# Reading the interface between a minibinder and a C39 peptidase domain protein

The target is a cysteine peptidase family C39 domain-containing protein from Traorella, possibly a single domain of it: MNCGIEVLKRLNELIDTDLTKVICRCEKKLGEKGLCMSDLFEELNLVLPCQAVSSLHLIKKTPYIAFIGFDHHGHYVLVEDVQKKVRVYDPAKGFLKMTKFHFYMIWSKKAIVFML

The starting design is an 83-residue minibinder: MFEEQLNEEFTKDTVKYLLKEIQKTLDSKLSDEEKIEKIAKILIDFLIVAKQLLDDEKYELAVEYADELFDEALEEIEKRAKQ

The site on the target combines a helix bearing Lys100, Phe101, Tyr104 and Met105 with loop residues including Leu56, His57, Lys60 and Thr99. The binder faces it with helices 2 and 3. All structures and effects on binding described here come from computation, not from experiment.

Each candidate is made from, and compared with, the best design so far, called the parent sequence.

## 1. p.Phe70Leu

Phe70, on binder helix 3, rests against the target's Lys100, Phe101 and Tyr104. What is the binding verdict on p.Phe70Leu?

Unfavorable: predicted binding is far weaker, and the mutation is dropped. No reliable bound arrangement emerges. Leucine is hydrophobic too, but probably cannot replace a broad ring lying among two aromatic side chains and a lysine's carbon chain.

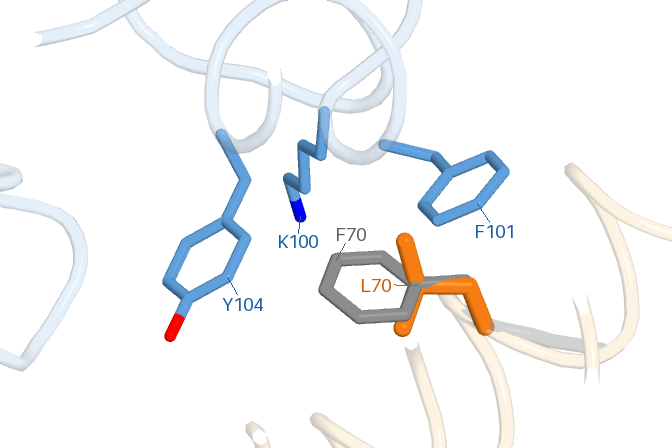
The p.Phe70Leu candidate overlaid on the earlier pose, with the old side chain gray, the new one orange, and target Lys100, Phe101 and Tyr104 blue. Dashes in these pictures mark polar contacts in a single prediction; the text follows the consensus of the predictions, so the two can differ.

## 2. p.Leu47Gly

Leu47, on binder helix 2, only grazes the target's Phe101. What would you expect p.Leu47Gly to do to binding, if anything?

It is predicted to weaken it, so the parent sequence stays. The candidate cannot be placed on the target with confidence. With so little direct contact to lose, the cost may come from glycine loosening the helix or the binder's own packing.

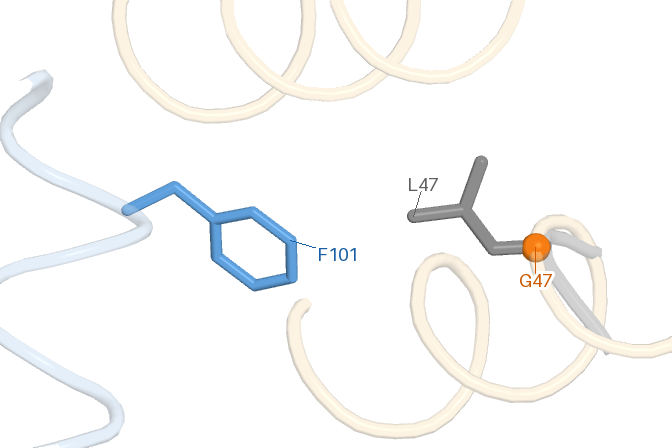
The p.Leu47Gly candidate overlaid on the earlier pose, beside target Phe101.

## 3. p.Glu78Leu

Glu78, on binder helix 3, forms a salt bridge with the target's Lys60. Is the p.Glu78Leu candidate a stronger binder?

No, it is modelled as a weaker one and is set aside. Its position on the target is uncertain. Leucine offers lysine neither an opposite charge nor a hydrogen bond, which plausibly explains the loss.

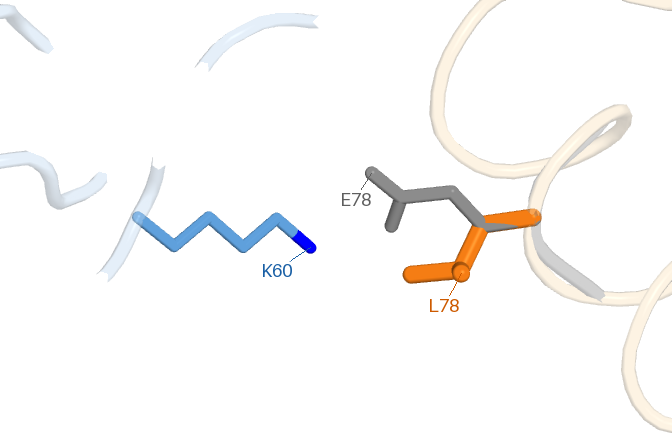
The p.Glu78Leu candidate overlaid on the earlier pose, beside target Lys60.

## 4. p.Phe70Val

The binder's Phe70 ring meets target Lys100, Phe101 and Tyr104. How does p.Phe70Val stack up against the parent sequence on binding?

It falls far behind in the prediction and is discarded. No trustworthy complex results. Valine is short and branches next to the backbone, so it probably reaches less of the target while also suiting helix 3 poorly.

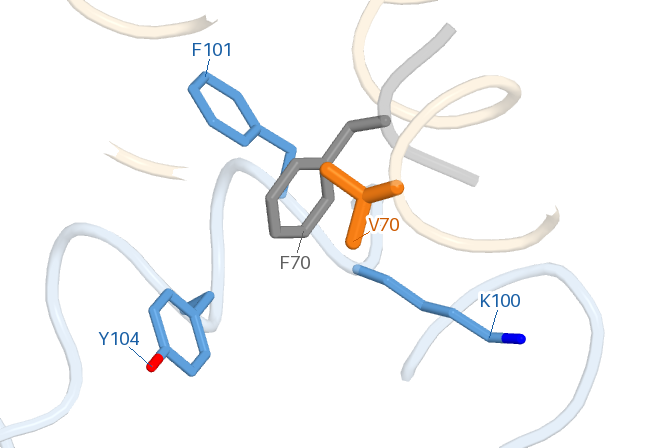
The p.Phe70Val mutation with target Lys100, Phe101 and Tyr104.

## 5. p.Phe70Leu and p.Asp71Glu

On binder helix 3, Phe70 contacts target Lys100, Phe101 and Tyr104, while Asp71 forms a salt bridge with that same lysine. Is binding preserved with p.Phe70Leu and p.Asp71Glu together?

No, computed binding is reduced, and neither mutation is kept. The drop is smaller than with p.Phe70Leu alone, so the longer acid may compensate in part, but there are no dependable contacts to show how.

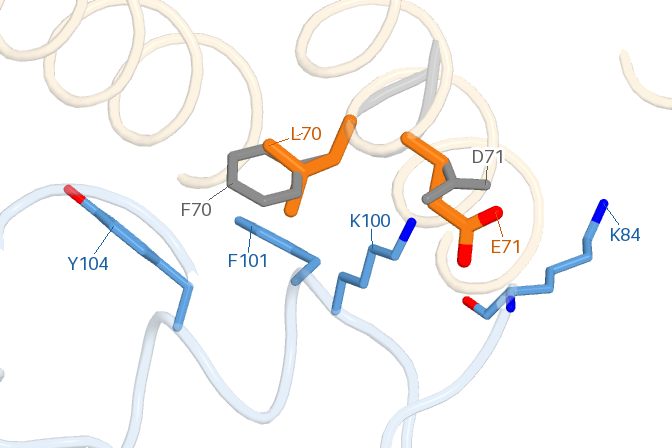
The p.Phe70Leu and p.Asp71Glu candidate overlaid on the earlier pose, with target Lys84, Lys100, Phe101 and Tyr104.

## 6. p.Ile36Ala

Ile36, on binder helix 2, leans on the target's Tyr104. What is the verdict on p.Ile36Ala?

Unfavorable: weaker binding is predicted, and isoleucine stays. The bound arrangement is unresolved. Trimming the side chain to a methyl group probably removes hydrophobic cover from the tyrosine ring.

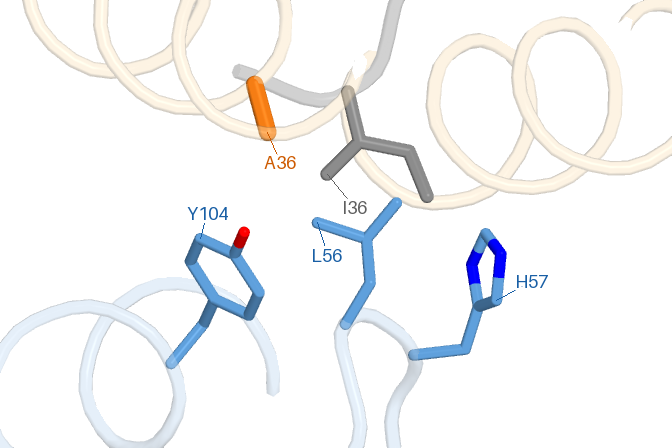
The p.Ile36Ala mutation with target Leu56, His57 and Tyr104.

## 7. p.Glu33Leu and p.Phe70Tyr

Glu33, on binder helix 2, lies against target Leu56 and His57, and the binder's Phe70 against target Lys100, Phe101 and Tyr104. What would you expect from combining p.Glu33Leu and p.Phe70Tyr?

The pair is predicted to weaken binding and is dropped. No convincing placement is found. Tyrosine's hydroxyl may be awkward to bury, or position 33 may need a polar group; the two effects cannot be separated here.

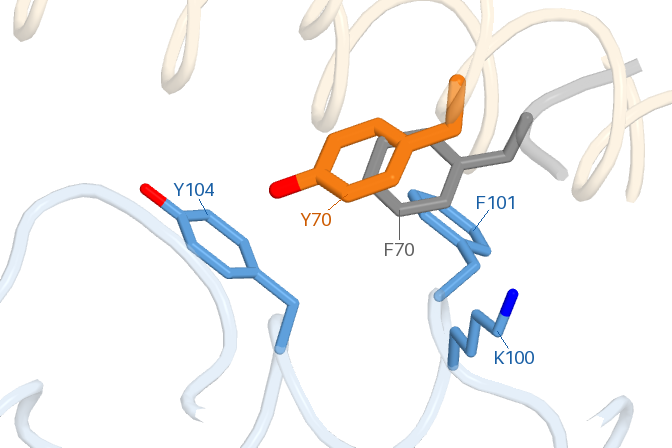
The p.Phe70Tyr mutation with target Lys100, Phe101 and Tyr104.

## 8. p.Glu78Tyr

The binder's Glu78 pairs its negative charge with Lys60 in a target loop. Does p.Glu78Tyr make a stronger binder?

No, the computed binding is weaker, and glutamate remains. The new contacts cannot be read reliably. Tyrosine can form hydrogen bonds, but a bulky, neutral ring seems a poor substitute for the acid.

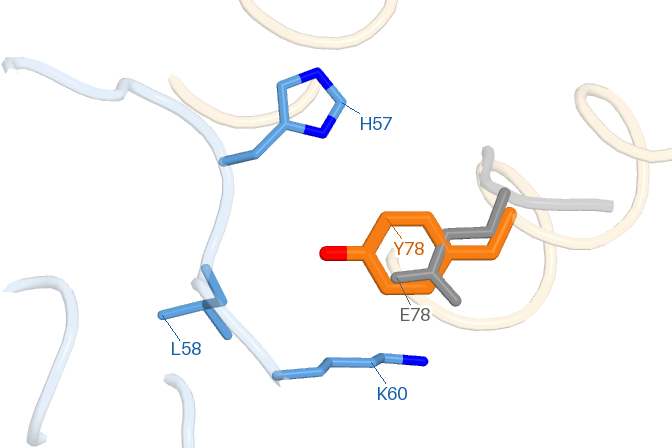
The p.Glu78Tyr mutation with target His57, Leu58 and Lys60.

## 9. p.Asp67Gln and p.Asp71Lys

On binder helix 3, Asp67 touches and hydrogen-bonds to target Thr99, and Asp71 pairs with target Lys100. How does a candidate with p.Asp67Gln and p.Asp71Lys compare with the parent sequence?

It trails in predicted binding and is not kept. Its placement is doubtful. Lysine at 71 could repel the target's Lys100, though the longer glutamine at 67 may also contribute.

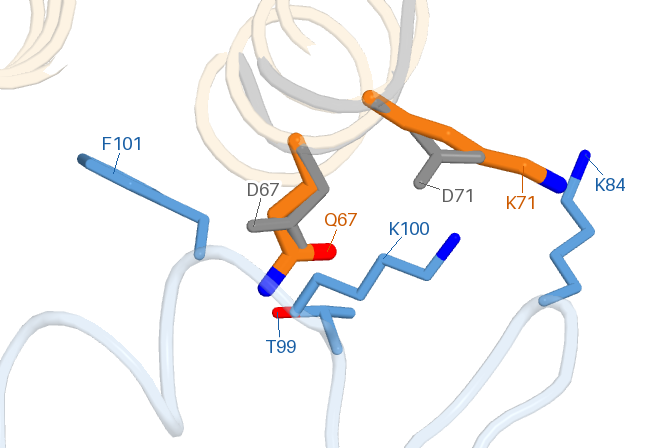
The p.Asp67Gln and p.Asp71Lys candidate overlaid on the earlier pose, with target Lys84, Thr99, Lys100 and Phe101.

## 10. p.Glu78Gln

The mutation p.Glu78Gln replaces the binder's salt-bridge partner for target Lys60 with an amide of similar size. Is binding preserved?

No, modelled binding is reduced, so the parent sequence stands. Again no reliable complex emerges. Since the shape hardly changes, the charge appears to matter in this background.

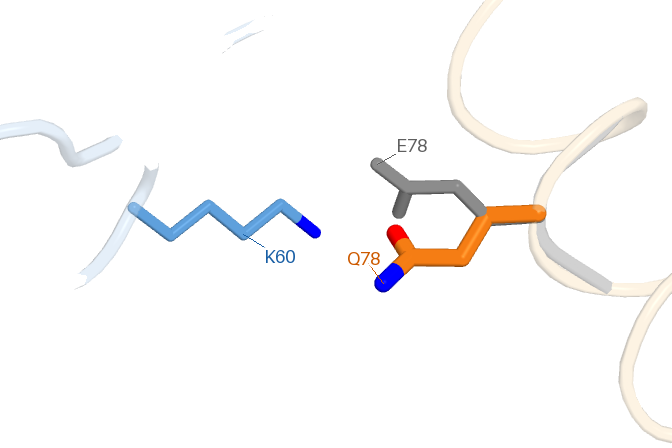
The p.Glu78Gln candidate overlaid on the earlier pose, beside target Lys60.

## 11. p.Glu33Asp

Glu33, on binder helix 2, sits against the target's loop residues Leu56 and His57. What is the binding verdict on p.Glu33Asp?

Favorable: predicted binding is stronger, and this candidate becomes the parent sequence. Asp33 keeps both contacts and adds a hydrogen bond to His57, probably because the shorter chain positions its carboxylate better. Elsewhere, the binder's Asp71 loses its salt bridge to target Lys100, suggesting that this pairing is dispensable.

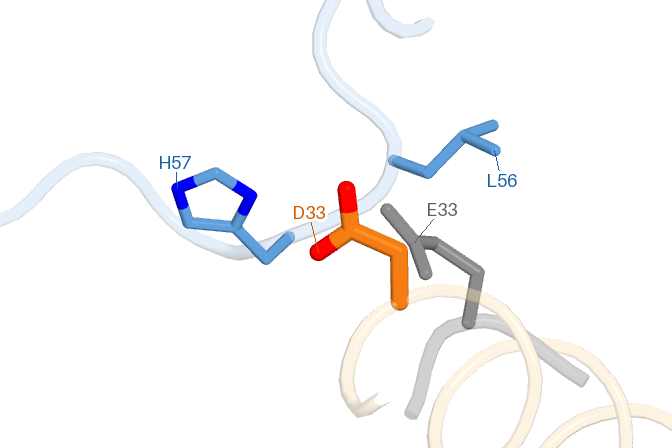
The p.Glu33Asp mutation with target Leu56 and His57.

## 12. p.Asp67Ala

Asp67, on binder helix 3, both rests on target Thr99 and hydrogen-bonds to it. What, if anything, would you expect p.Asp67Ala to do to binding?

It is predicted to strengthen it, and the mutation joins Asp33 in the parent sequence. Ala67 still touches Thr99, without the hydrogen bond. Alanine favors helices and avoids the cost of stripping water from a charge, which may outweigh the lost bond.

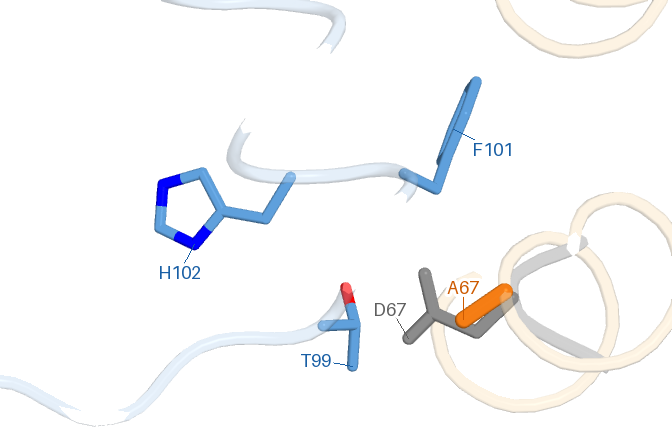
The p.Asp67Ala mutation with target Thr99, Phe101 and His102.

## 13. p.Ile44Met and p.Glu78Gln

Ile44, on binder helix 2, contacts target Met105, while the binder's Glu78 bridges to target Lys60. Is a candidate with p.Ile44Met and p.Glu78Gln a stronger binder?

No, it is predicted to bind about as well, and the parent sequence is unchanged. Met44 still meets Met105, Gln78 hydrogen-bonds to Lys60, and the binder's Ala66 loses contact with target Phe101. Glutamine alone costs predicted binding in candidate 10, so either methionine offsets it or the newer parent sequence tolerates it better.

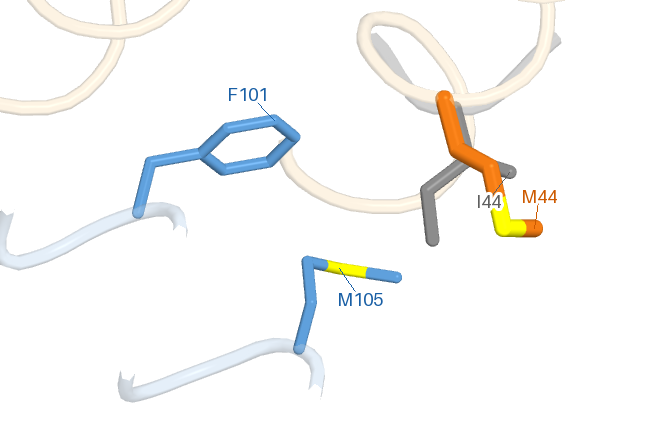
The p.Ile44Met mutation with target Phe101 and Met105.

## 14. p.Leu19Lys

Leu19, on binder helix 1, makes no lasting contact with the target. How does p.Leu19Lys stack up against the parent sequence?

It comes out behind in computed binding and is dropped. Lys19 has no consistent target partner either, so contacts do not explain the result. One possibility is that a charge here disturbs packing between the binder's helices.

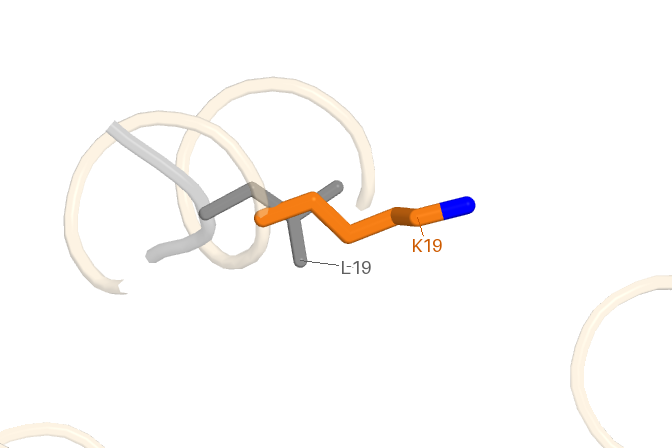
The p.Leu19Lys mutation, with no target residue near enough to draw.

## 15. p.Lys16Glu and p.Tyr17Lys

Lys16 and Tyr17, also on binder helix 1, have no persistent partners on the target. Is binding preserved with p.Lys16Glu and p.Tyr17Lys?

It is preserved and improved in the prediction, and both mutations enter the parent sequence. Neither new residue engages the target steadily, leaving the gain unexplained by contacts. An effect on the binder's own fold is possible, and neither mutation can be credited alone.

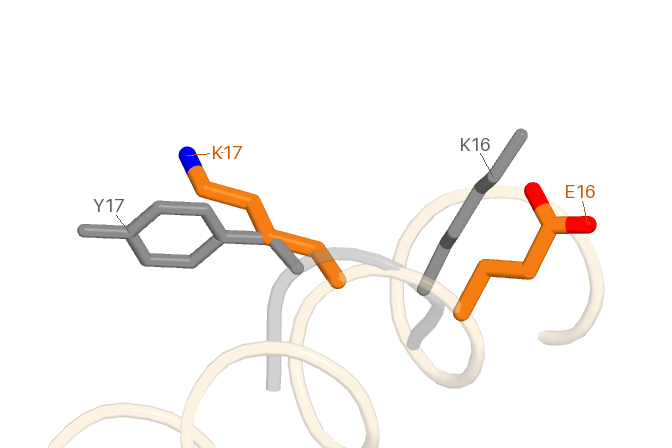
The p.Lys16Glu and p.Tyr17Lys mutations, with no target residue near enough to draw.

## 16. p.Asp32Pro and p.Ile44Tyr

On binder helix 2, Asp32 just brushes target His57, and Ile44 lies against target Met105. What is the verdict on p.Asp32Pro with p.Ile44Tyr?

Favorable: modelled binding is stronger, and both are kept. Pro32 makes no regular target contact, Tyr44 rests on Met105, and the binder's Asp71 gains a salt bridge with target Lys84. Aromatic rings pair well with methionine, and proline may steady the start of a helix, but their separate contributions are unknown.

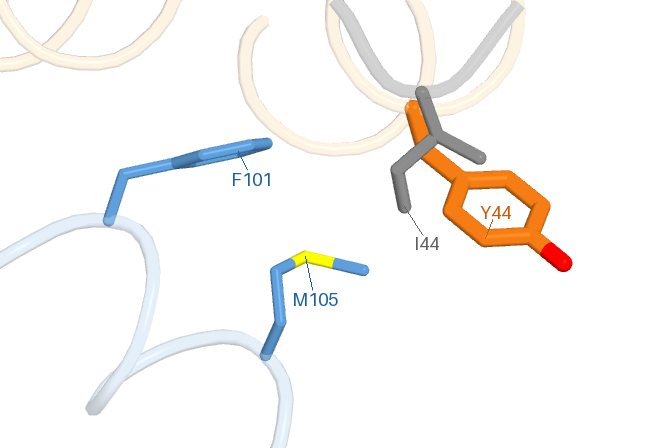
The p.Ile44Tyr mutation with target Phe101 and Met105.

## The resulting design

Candidate 16 is the best overall: MFEEQLNEEFTKDTVEKLLKEIQKTLDSKLSPDEKIEKIAKILYDFLIVAKQLLDDEKYELAVEYAAELFDEALEEIEKRAKQ

It carries p.Lys16Glu, p.Tyr17Lys, p.Asp32Pro, p.Glu33Asp, p.Ile44Tyr and p.Asp67Ala. Its predicted binding is far better than that of the starting design, and its interface is modelled with confidence.

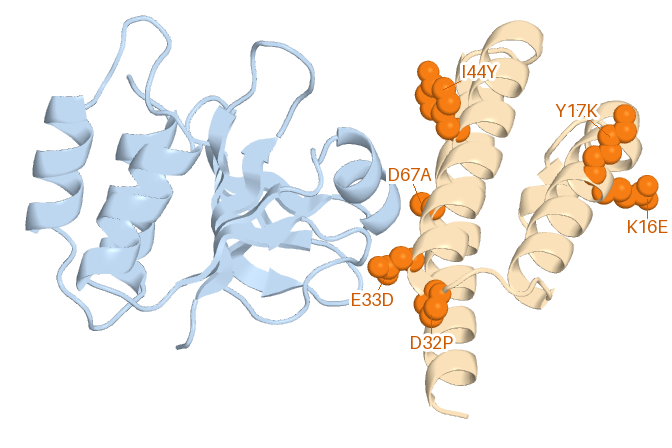
The whole final complex, with the target pale blue, the binder pale orange, and side chains that differ from the start as orange spheres.

## What this target wants from a binder

The predictions favor a hydrophobic center over the target's helix. The binder's Phe70 meets target Lys100, Phe101 and Tyr104, and leucine or valine alone in its place is very costly. A substantial nonpolar side chain is favored at binder position 36, where isoleucine reaches target His57 and Tyr104. Binder Ala40, Leu43, Tyr44 and Leu74 complete the patch against target Tyr104, Phe101, Met105 and Lys100, respectively, though none is tested alone.

Around this center, the predictions favor aspartate at binder position 33 for target His57, glutamate at 78 for target Lys60, and a small alanine at 67 against target Thr99. The binder's Asp71 ends up paired with target Lys84, but its partner varies between designs.

The predictions argue against shrinking binder positions 36 or 70, placing leucine or tyrosine at 78, and introducing glycine at 47 or lysine at 19. Those last two positions hardly reach the target, if at all, which suggests that the binder's own structure needs protecting along with its contacts.